# Mutating an antibody Fv against a bacterial transcriptional regulator

The target, a bacterial transcriptional regulator (residues unprefixed): MPEITRFYGIVIKMYFGDHLPPHFHAIYGEYVGMFNINTLEMIEGDLPKRAREMIIEWASKYQNELLDIWESQKFIRLPGLE

The starting Fv (heavy chain H:, light chain L:, each numbered sequentially): VH: QVQLQESGPGLVKPSETLSLTCTVSGFSVSDDSWHWVRQAPGKGLEWLGVIDRKGKTHYNTPFTSRLTISVDTSKNQFSLKLSSVTAADTAVYYCARIDHGGFGHWGQGTLVTVSS VL: EIVLTQSPDFQSVTPKEKVTITCRASQSVGIGLHWYQQKPDQSPKLLIKHASTPLSGIPSRFSGSGSGTDFTLTINSLEAEDAATYYCQQTASKTLTFGQGTKLEIK

Predicted complex (target, then binder):
């Protein structure tokens, strides 16, 4: 189960062979959200406001890397949010 | 290099099933998602659907009842079947693969004419 | 379904002039917008990925810009071989869509 990064109790994961659109999952305690990599919008799930803000901030910094991981299907760990 | 080549009959009668095969070279068909795109003469590009690594398909809305995409790993091929065709299905059909964010690999295209 | 609307449908242009083609999405596609060139009787060729990133080997006169819903393909100093039809296409949705195309002809 490939973990891309974690920060502030949030875990970011991507799955091989998954359907379009390109997306990642964010897990924060009992909360789970699925985010579109191209738009950075949450497609599905629910997350506290502050967790969503941190996820979007992090994903905006690494958007191109996330797309590269999605396309190559080779999981590389990324830096967390500082 | 990845190469894609469409094959199949160029003429199909109305109400019958259009059947095409895409042969993949330089890459395993089981290691990616594969797409079909078509272009009616003088018209724009129309995305038809995709089959993913797990064999799951997703079809463009107008084609959900008529389109089947499948994979044959033993021949390194994927295929399109479009049932109940009409003259509106006359087009050049392309197989394609997403690479570099968009469709970086295309077949040469094959014209299929639907006529009596 | 995300509809992509290109403008103009057709343009006749003089060599060495600047050409601008636009693509408008019916809802945000973020940076998941790509540009293709298609010459007669050929397969489409991917020019620009993710709104603004040219592929390797694409002449520097081609550039892309925009994000969200409004995108532009620019050809600086048009050359005769650039006569073609240009398409935008999005990968931000589960269902992929193309713009209707913009045909460029050389005067």
């Amino acid at each position: 189960m490939p973990e891309i990064t974690r920060f502030y109790g949030i875990v970011i994961k991507m799955y091989f062979g998954d359907h379009l659109p390109p997306h990642f999952h964010a897990i924060y305690g009992e909360y789970v959200g699925m985010f579109n990599i191209n738009t950075l919008e949450m497609i599905e799930g629910d997350l506290p406001k502050r967790a969503r803000e941190m996820i979007i901030e992090w994903a905006s910094k690494y958007q191109n890397e996330l797309l590269d991981i999605w396309e190559s299907q080779k999981f590389i760990r990324l830096p967390g949010l500082e | 290099q990845v190469q894609l080549q469409e094959s199949g009959p160029g003429l199909v009668k109305p109400s019958e099933t259009l059947s095409l095969t895409c042969t993949v070279s330089g890459f395993s068909v089981s290691d990616d998602s594969w797409h079909w795109v078509r272009q009616a003469p003088g018209k724009g590009l129309e995305w038809l659907g995709v089959i993913d690594r797990k064999g799951k398909t997703h079809y463009n809305t107008p084609f959900t009842s008529r389109l089947t995409i499948s994979v044959d790993t033993s021949k390194n091929q994927f295929s399109l079947k479009l049932s109940s065709v009409t003259a509106a299905d006359t087009a050049v059909y392309y197989c394609a693969r997403i690479d570099h964010g968009g469709f970086g690999h295309w077949g040469q295209g094959t014209l299929v004419t639907v006529s009596s | 379904e995300i509809v992509l609307t290109q403008s103009p449908d057709f343009q006749s242009v003089t060599p060495k002039e600047k050409v601008t083609i636009t693509c408008r999405a019916s809802q945000s596609v973020g940076i998941g917008l790509h540009w293709y060139q298609q010459k007669p009787d050929q397969s489409p060729k991917l020019l620009i990925k993710h709104a603004s990133t040219p592929l390797s080997g694409i002449p520097s006169r081609f550039s892309g810009s925009g994000s969200g819903t409004d995108f532009t393909l620019t050809i600086n100093s048009l050359e005769a071989e650039d006569a073609a039809t240009y398409y935008c296409q999005q990968t931000a949705s589960k269902t992929l869509t193309f713009g209707q195309g913009t045909k460029l002809e050389i005067k």

All structures and binding effects here come from computation, not experiment.

## Variant 1

What do H:K54L, L:G32Q, L:H50W and L:A92H do together?

They rank far worse than the starting design, which remains the parent sequence. Originally, L:H50 rests against helical L67 and the L:A92 backbone hydrogen-bonds to N36, while H:K54 and L:G32 only graze the target. The variant has no reliable pose. Three larger light-chain side chains may crowd the interface, but none can be singled out.

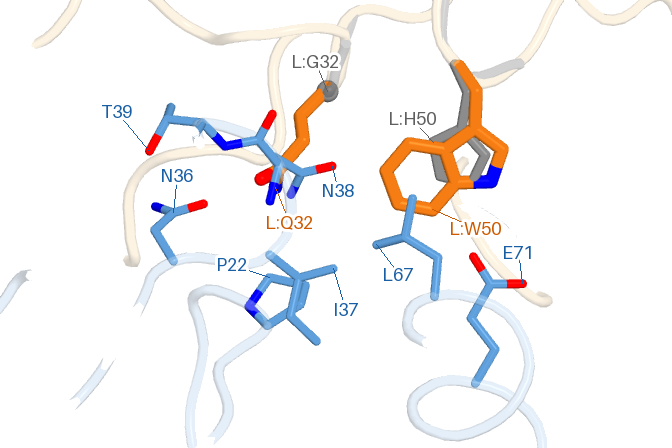
L:H50W and L:G32Q overlaid on the parent pose near N38, L67 and E71, with old side chains gray, new ones orange and target residues blue. In every panel, a dashed line is a polar contact in that particular model; the text follows the consensus of the predictions, so the two can differ.

## Variant 2

How does L:I31R fare?

It ranks far worse. L:I31 makes a backbone-to-backbone hydrogen bond with N38 and lies against Q63 and L67. Arginine trades these for a hydrogen bond to N64. Elsewhere, a backbone bond to N38 passes from L:T91 to L:G32, and H:R53 leaves Q73. A long, charged side chain seems a poor substitute for compact hydrophobic packing on this helix.

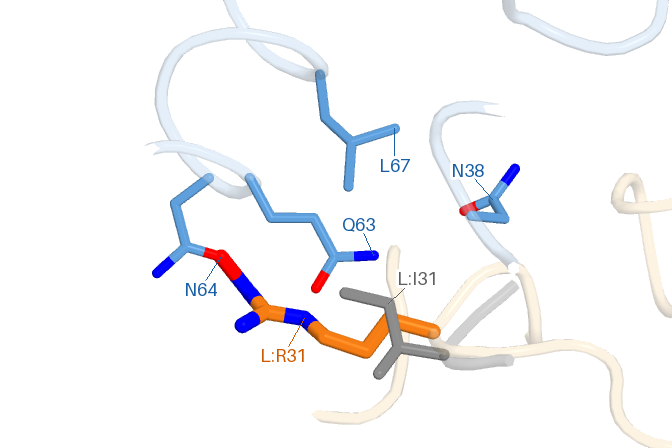
L:I31R beside N38, Q63, N64 and L67.

## Variant 3

What happens with L:I31L?

This variant ranks worse. Leucine retains the N38 backbone bond and the Q63 contact but loses L67. L:G32 gains a backbone bond to N38, while H:R53 loses its packing against Q73. Leucine and isoleucine differ only in branching, so shape appears to matter here as well as hydrophobicity.

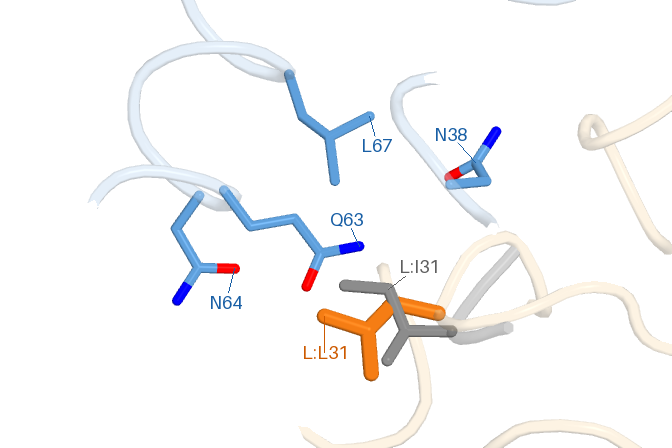
L:I31L with N38, Q63 and L67.

## Variant 4

Where does combining H:R53D, H:K54F, L:G30D and L:A92L leave the design?

It ranks far worse than the parent sequence. There, H:R53 leans on G17 and Q73, L:A92 bonds to N36 through its backbone, and the other two positions hardly reach the target. The mutations add negative charge and bulk, but with no dependable pose, contacts cannot show which matters.

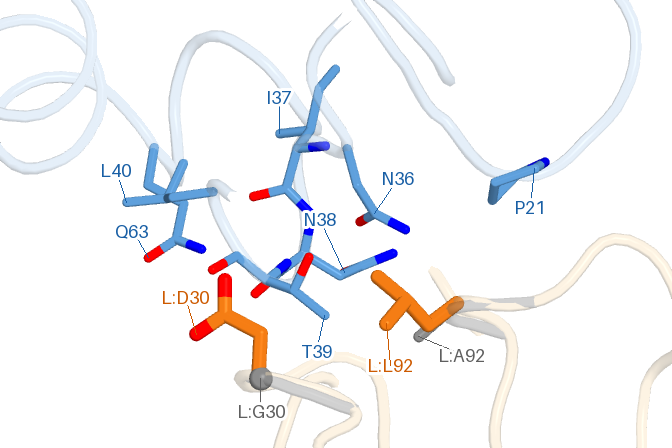
L:A92L and L:G30D overlaid on the parent pose near N36, N38 and T39.

## Variant 5

What follows from H:S28D, L:I31N, L:G32A and L:A92S?

The set ranks far worse and cannot be placed confidently on the target. In the parent, H:S28 has no stable contact, L:G32 brushes N38, and L:A92 bonds to N36. Polar asparagine may be unable to replace L:I31 against Q63 and L67, though this variant does not isolate that effect.

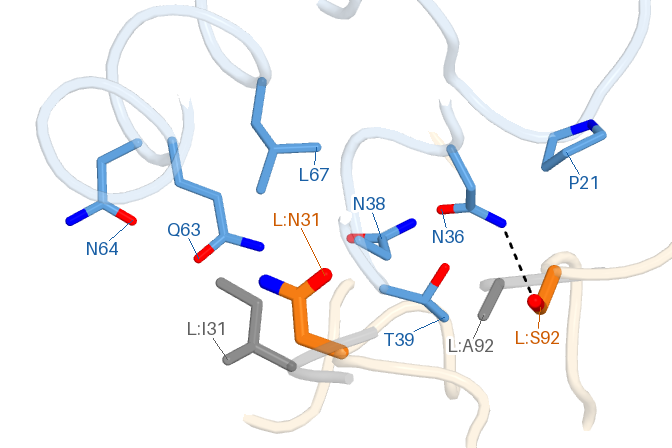
L:I31N and L:A92S with N36, N38, Q63 and L67.

## Variant 6

How does L:I31S compare with the parent sequence?

Serine ranks far worse, and no trustworthy pose emerges. It is probably too short and polar to cover Q63 and L67 as isoleucine does. Although the parent's bond to N38 uses only backbone atoms, side-chain packing may be what holds that backbone in place.

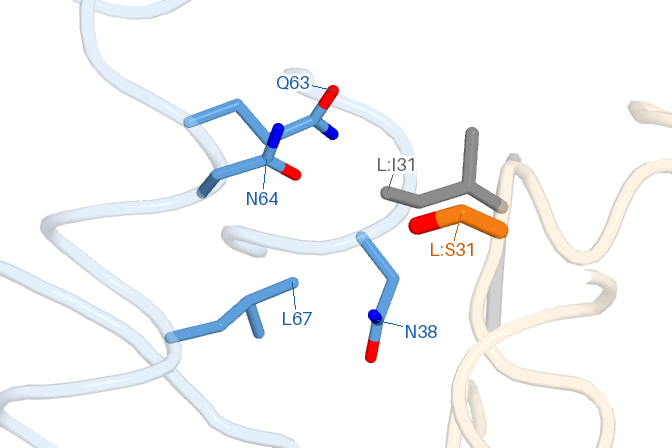
L:I31S near N38, Q63 and L67.

## Variant 7

What is the effect of H:G101D?

The design ranks far worse. This CDR-H3 glycine hydrogen-bonds through its backbone to E71 on the target helix. The variant's pose is uncertain, but aspartate would plausibly put a negative charge beside that glutamate, and add a side chain where there may be no room.

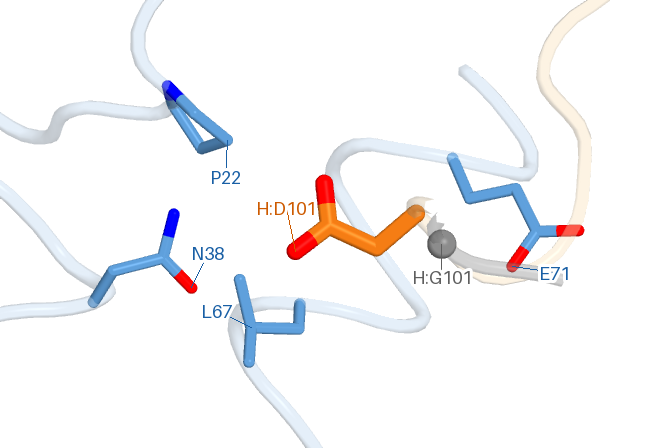
H:G101D with P22, N38, L67 and E71.

## Variant 8

What does L:A92S do on its own?

It ranks better and joins the parent sequence. Serine keeps alanine's backbone bond to N36 and adds a hydrogen bond to N38. A small hydroxyl in CDR-L3 likely suits this pair of asparagines, offering a polar partner with little bulk. In variant 5, the accompanying mutations evidently masked the benefit.

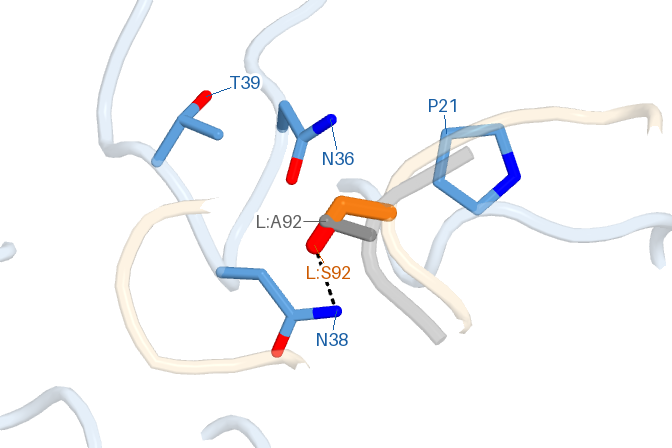
L:A92S beside P21, N36, N38 and T39.

## Variant 9

How do L:I31R, L:G32A, L:P54L and L:S92A perform as a group?

They rank far worse, with no reliable pose. L:G32 only skims N38 in the parent, and L:P54 has no lasting contact. The other two mutations remove the isoleucine that covers Q63 and L67 and the hydroxyl that bonds to N38. Earlier single comparisons disfavor both changes, so both may contribute.

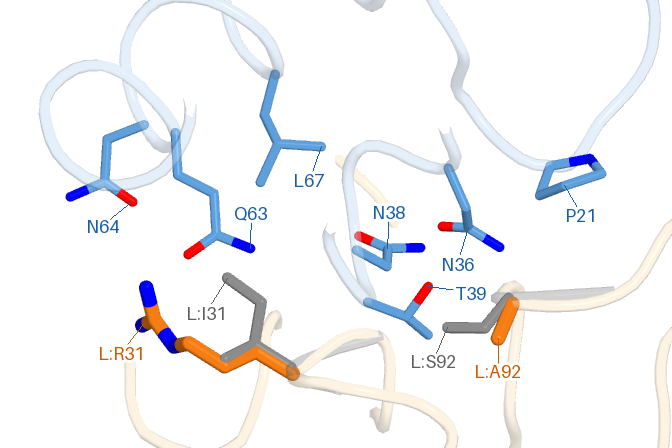
L:I31R and L:S92A overlaid on the parent pose near N36, N38, Q63 and L67.

## Variant 10

What comes of L:P54L, L:S92A, L:S93G and L:K94Y?

The combination ranks worse. L:A92 keeps the N36 backbone bond but merely rests against N38. L:Y94 packs against P21, which lysine only brushed. Position L:54 still lacks a steady contact, and L:93 still grazes L20 and P21. Losing serine's hydrogen bond is a likely cost, consistent with variant 8.

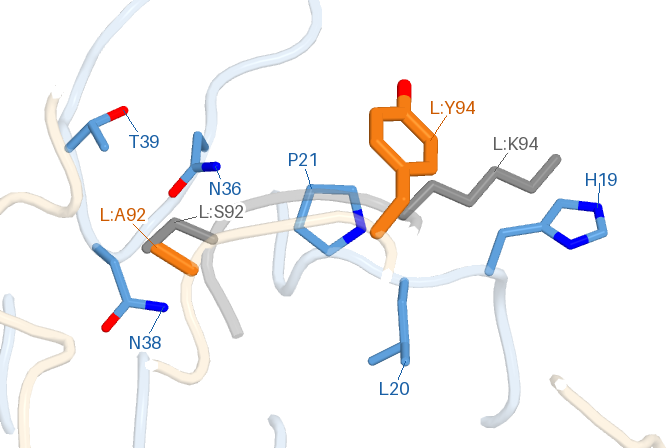
L:S92A and L:K94Y with L20, P21, N36 and N38.

## Variant 11

How does the design respond to L:L96V?

It ranks better, and valine is carried forward. The shorter CDR-L3 side chain gives up most of leucine's contact with L20, while H:I98 now packs against that target residue. Trimming one side chain may let L20 settle more comfortably between the two antibody chains.

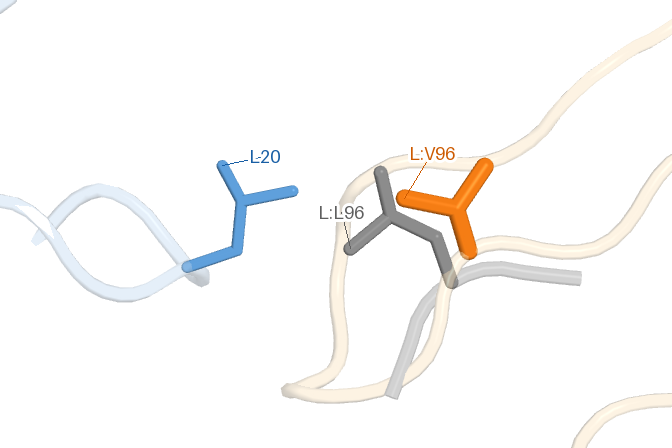
L:L96V next to L20.

## Variant 12

What results from H:D31F, H:D52N, H:G101R and L:K94R?

This variant ranks far worse, and its pose shifts. L:R94 contacts L67 and forms salt bridges with D68 and E71, whereas lysine sat by L20 and P21. H:F31 and H:N52 only graze K61 and E65, respectively, having left Q73 and D18. The H:G101 bond to E71 and the H:I98 packing on L20 both disappear. The new salt bridges apparently cannot compensate for the disrupted interface.

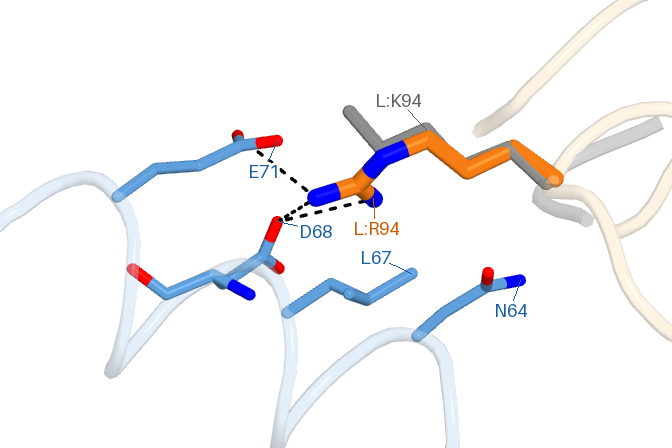
L:K94R near L67, D68 and E71, with the parent binder overlaid on the new pose.

## Variant 13

What does L:K94Y do alone?

It ranks about the same, so the parent sequence keeps lysine. Where lysine scarcely reaches L20 and P21, tyrosine lies against H19 and P21 and hydrogen-bonds to E44. H:S33 also gains a bond to the G17 backbone. These added contacts do not explain the unchanged ranking.

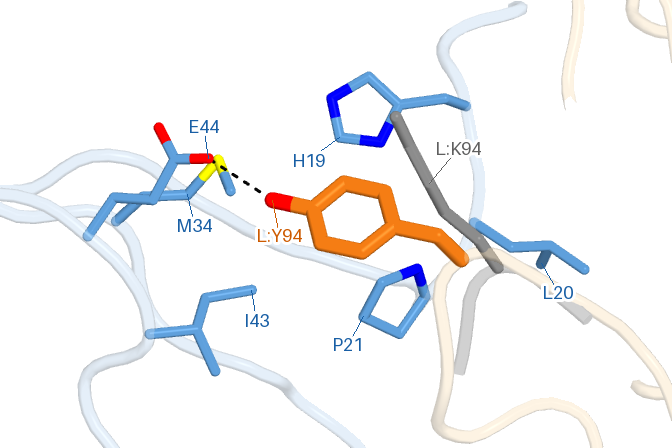
L:K94Y with H19, L20, P21 and E44.

## Variant 14

Where does H:I98T rank?

It ranks worse than the parent sequence. Isoleucine packs against L20, whereas the smaller, more polar threonine holds no steady contact. The close approach of two negative residues, H:D52 and D18, also disappears, but any relief seems outweighed by the lost hydrophobic packing.

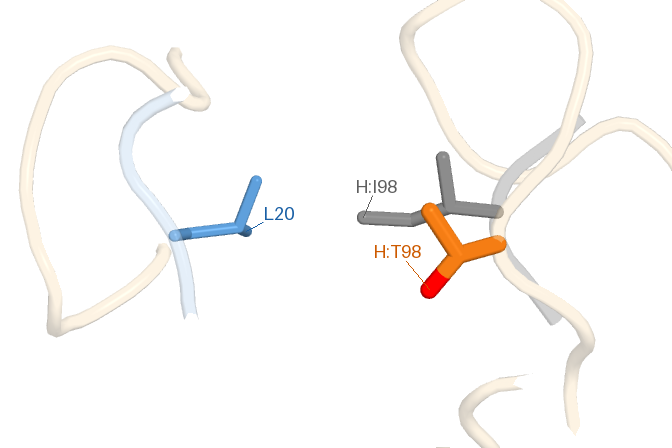
H:I98T beside L20.

## Variant 15

What happens when H:H58Y, L:S28L, L:I31L and L:K94Y are combined?

Together they rank better, and all four are kept. H:Y58 reaches H19, where histidine had no stable contact. L:L28 packs against T39 and E41, which serine only brushed. L:Y94 exchanges lysine's glancing contacts for packing against H19 and M34 and a hydrogen bond to E44. L:L31 preserves the N38 bond and, unlike in variant 3, both Q63 and L67. Elsewhere, H:S33 bonds to the G17 backbone and L:H50 packs against E71.

Broader coverage by the larger side chains may explain the gain. No single mutation can take the credit: in earlier parents, L:I31L alone ranks worse and L:K94Y alone is neutral.

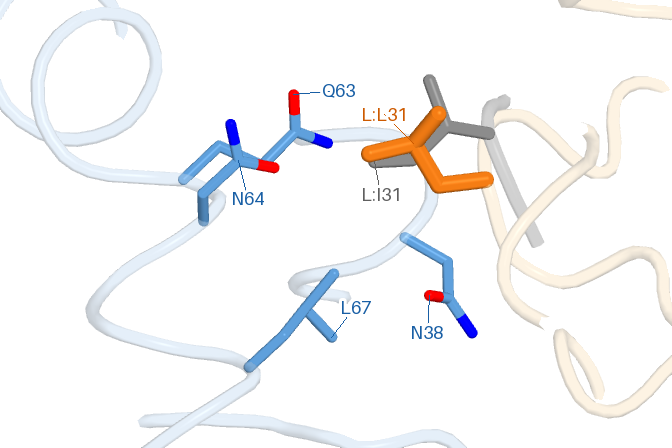
L:I31L among N38, Q63, N64 and L67.

## What this target wants from a binder

Variant 15 is the best design overall and ranks far better than the start. It carries H:H58Y, L:S28L, L:I31L, L:A92S, L:K94Y and L:L96V.

Its sequence: VH: QVQLQESGPGLVKPSETLSLTCTVSGFSVSDDSWHWVRQAPGKGLEWLGVIDRKGKTYYNTPFTSRLTISVDTSKNQFSLKLSSVTAADTAVYYCARIDHGGFGHWGQGTLVTVSS VL: EIVLTQSPDFQSVTPKEKVTITCRASQLVGLGLHWYQQKPDQSPKLLIKHASTPLSGIPSRFSGSGSGTDFTLTINSLEAEDAATYYCQQTSSYTVTFGQGTKLEIK

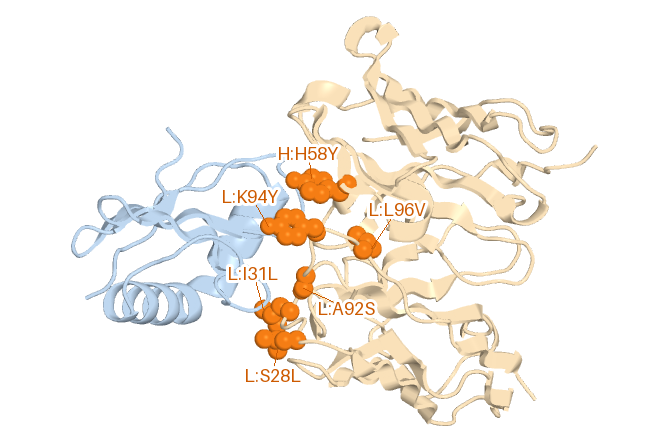
The whole final complex, with the target pale blue, the binder pale orange and side chains that differ from the start as orange spheres.

Along the target helix, the predictions favor a branched hydrophobic residue at L:31 that covers both Q63 and L67 while its backbone bonds to N38. They also favor glycine at H:101, which joins L:K49 and L:H50 around E71. Beside N36 and N38, they prefer serine's small hydroxyl at L:92. Around L20, they prefer isoleucine at H:98 paired with the shorter valine at L:96. Tyrosines at H:58 and L:94 near H19, and leucine at L:28, are supported only as part of a combination.

The predictions argue against arginine or serine at L:31, aspartate at H:101 and threonine at H:98. Bulky residues at L:92 appear only in poorly ranked combinations, which makes them suspect. New polar contacts are also disfavored when they come at the cost of the established packing and backbone hydrogen bonds.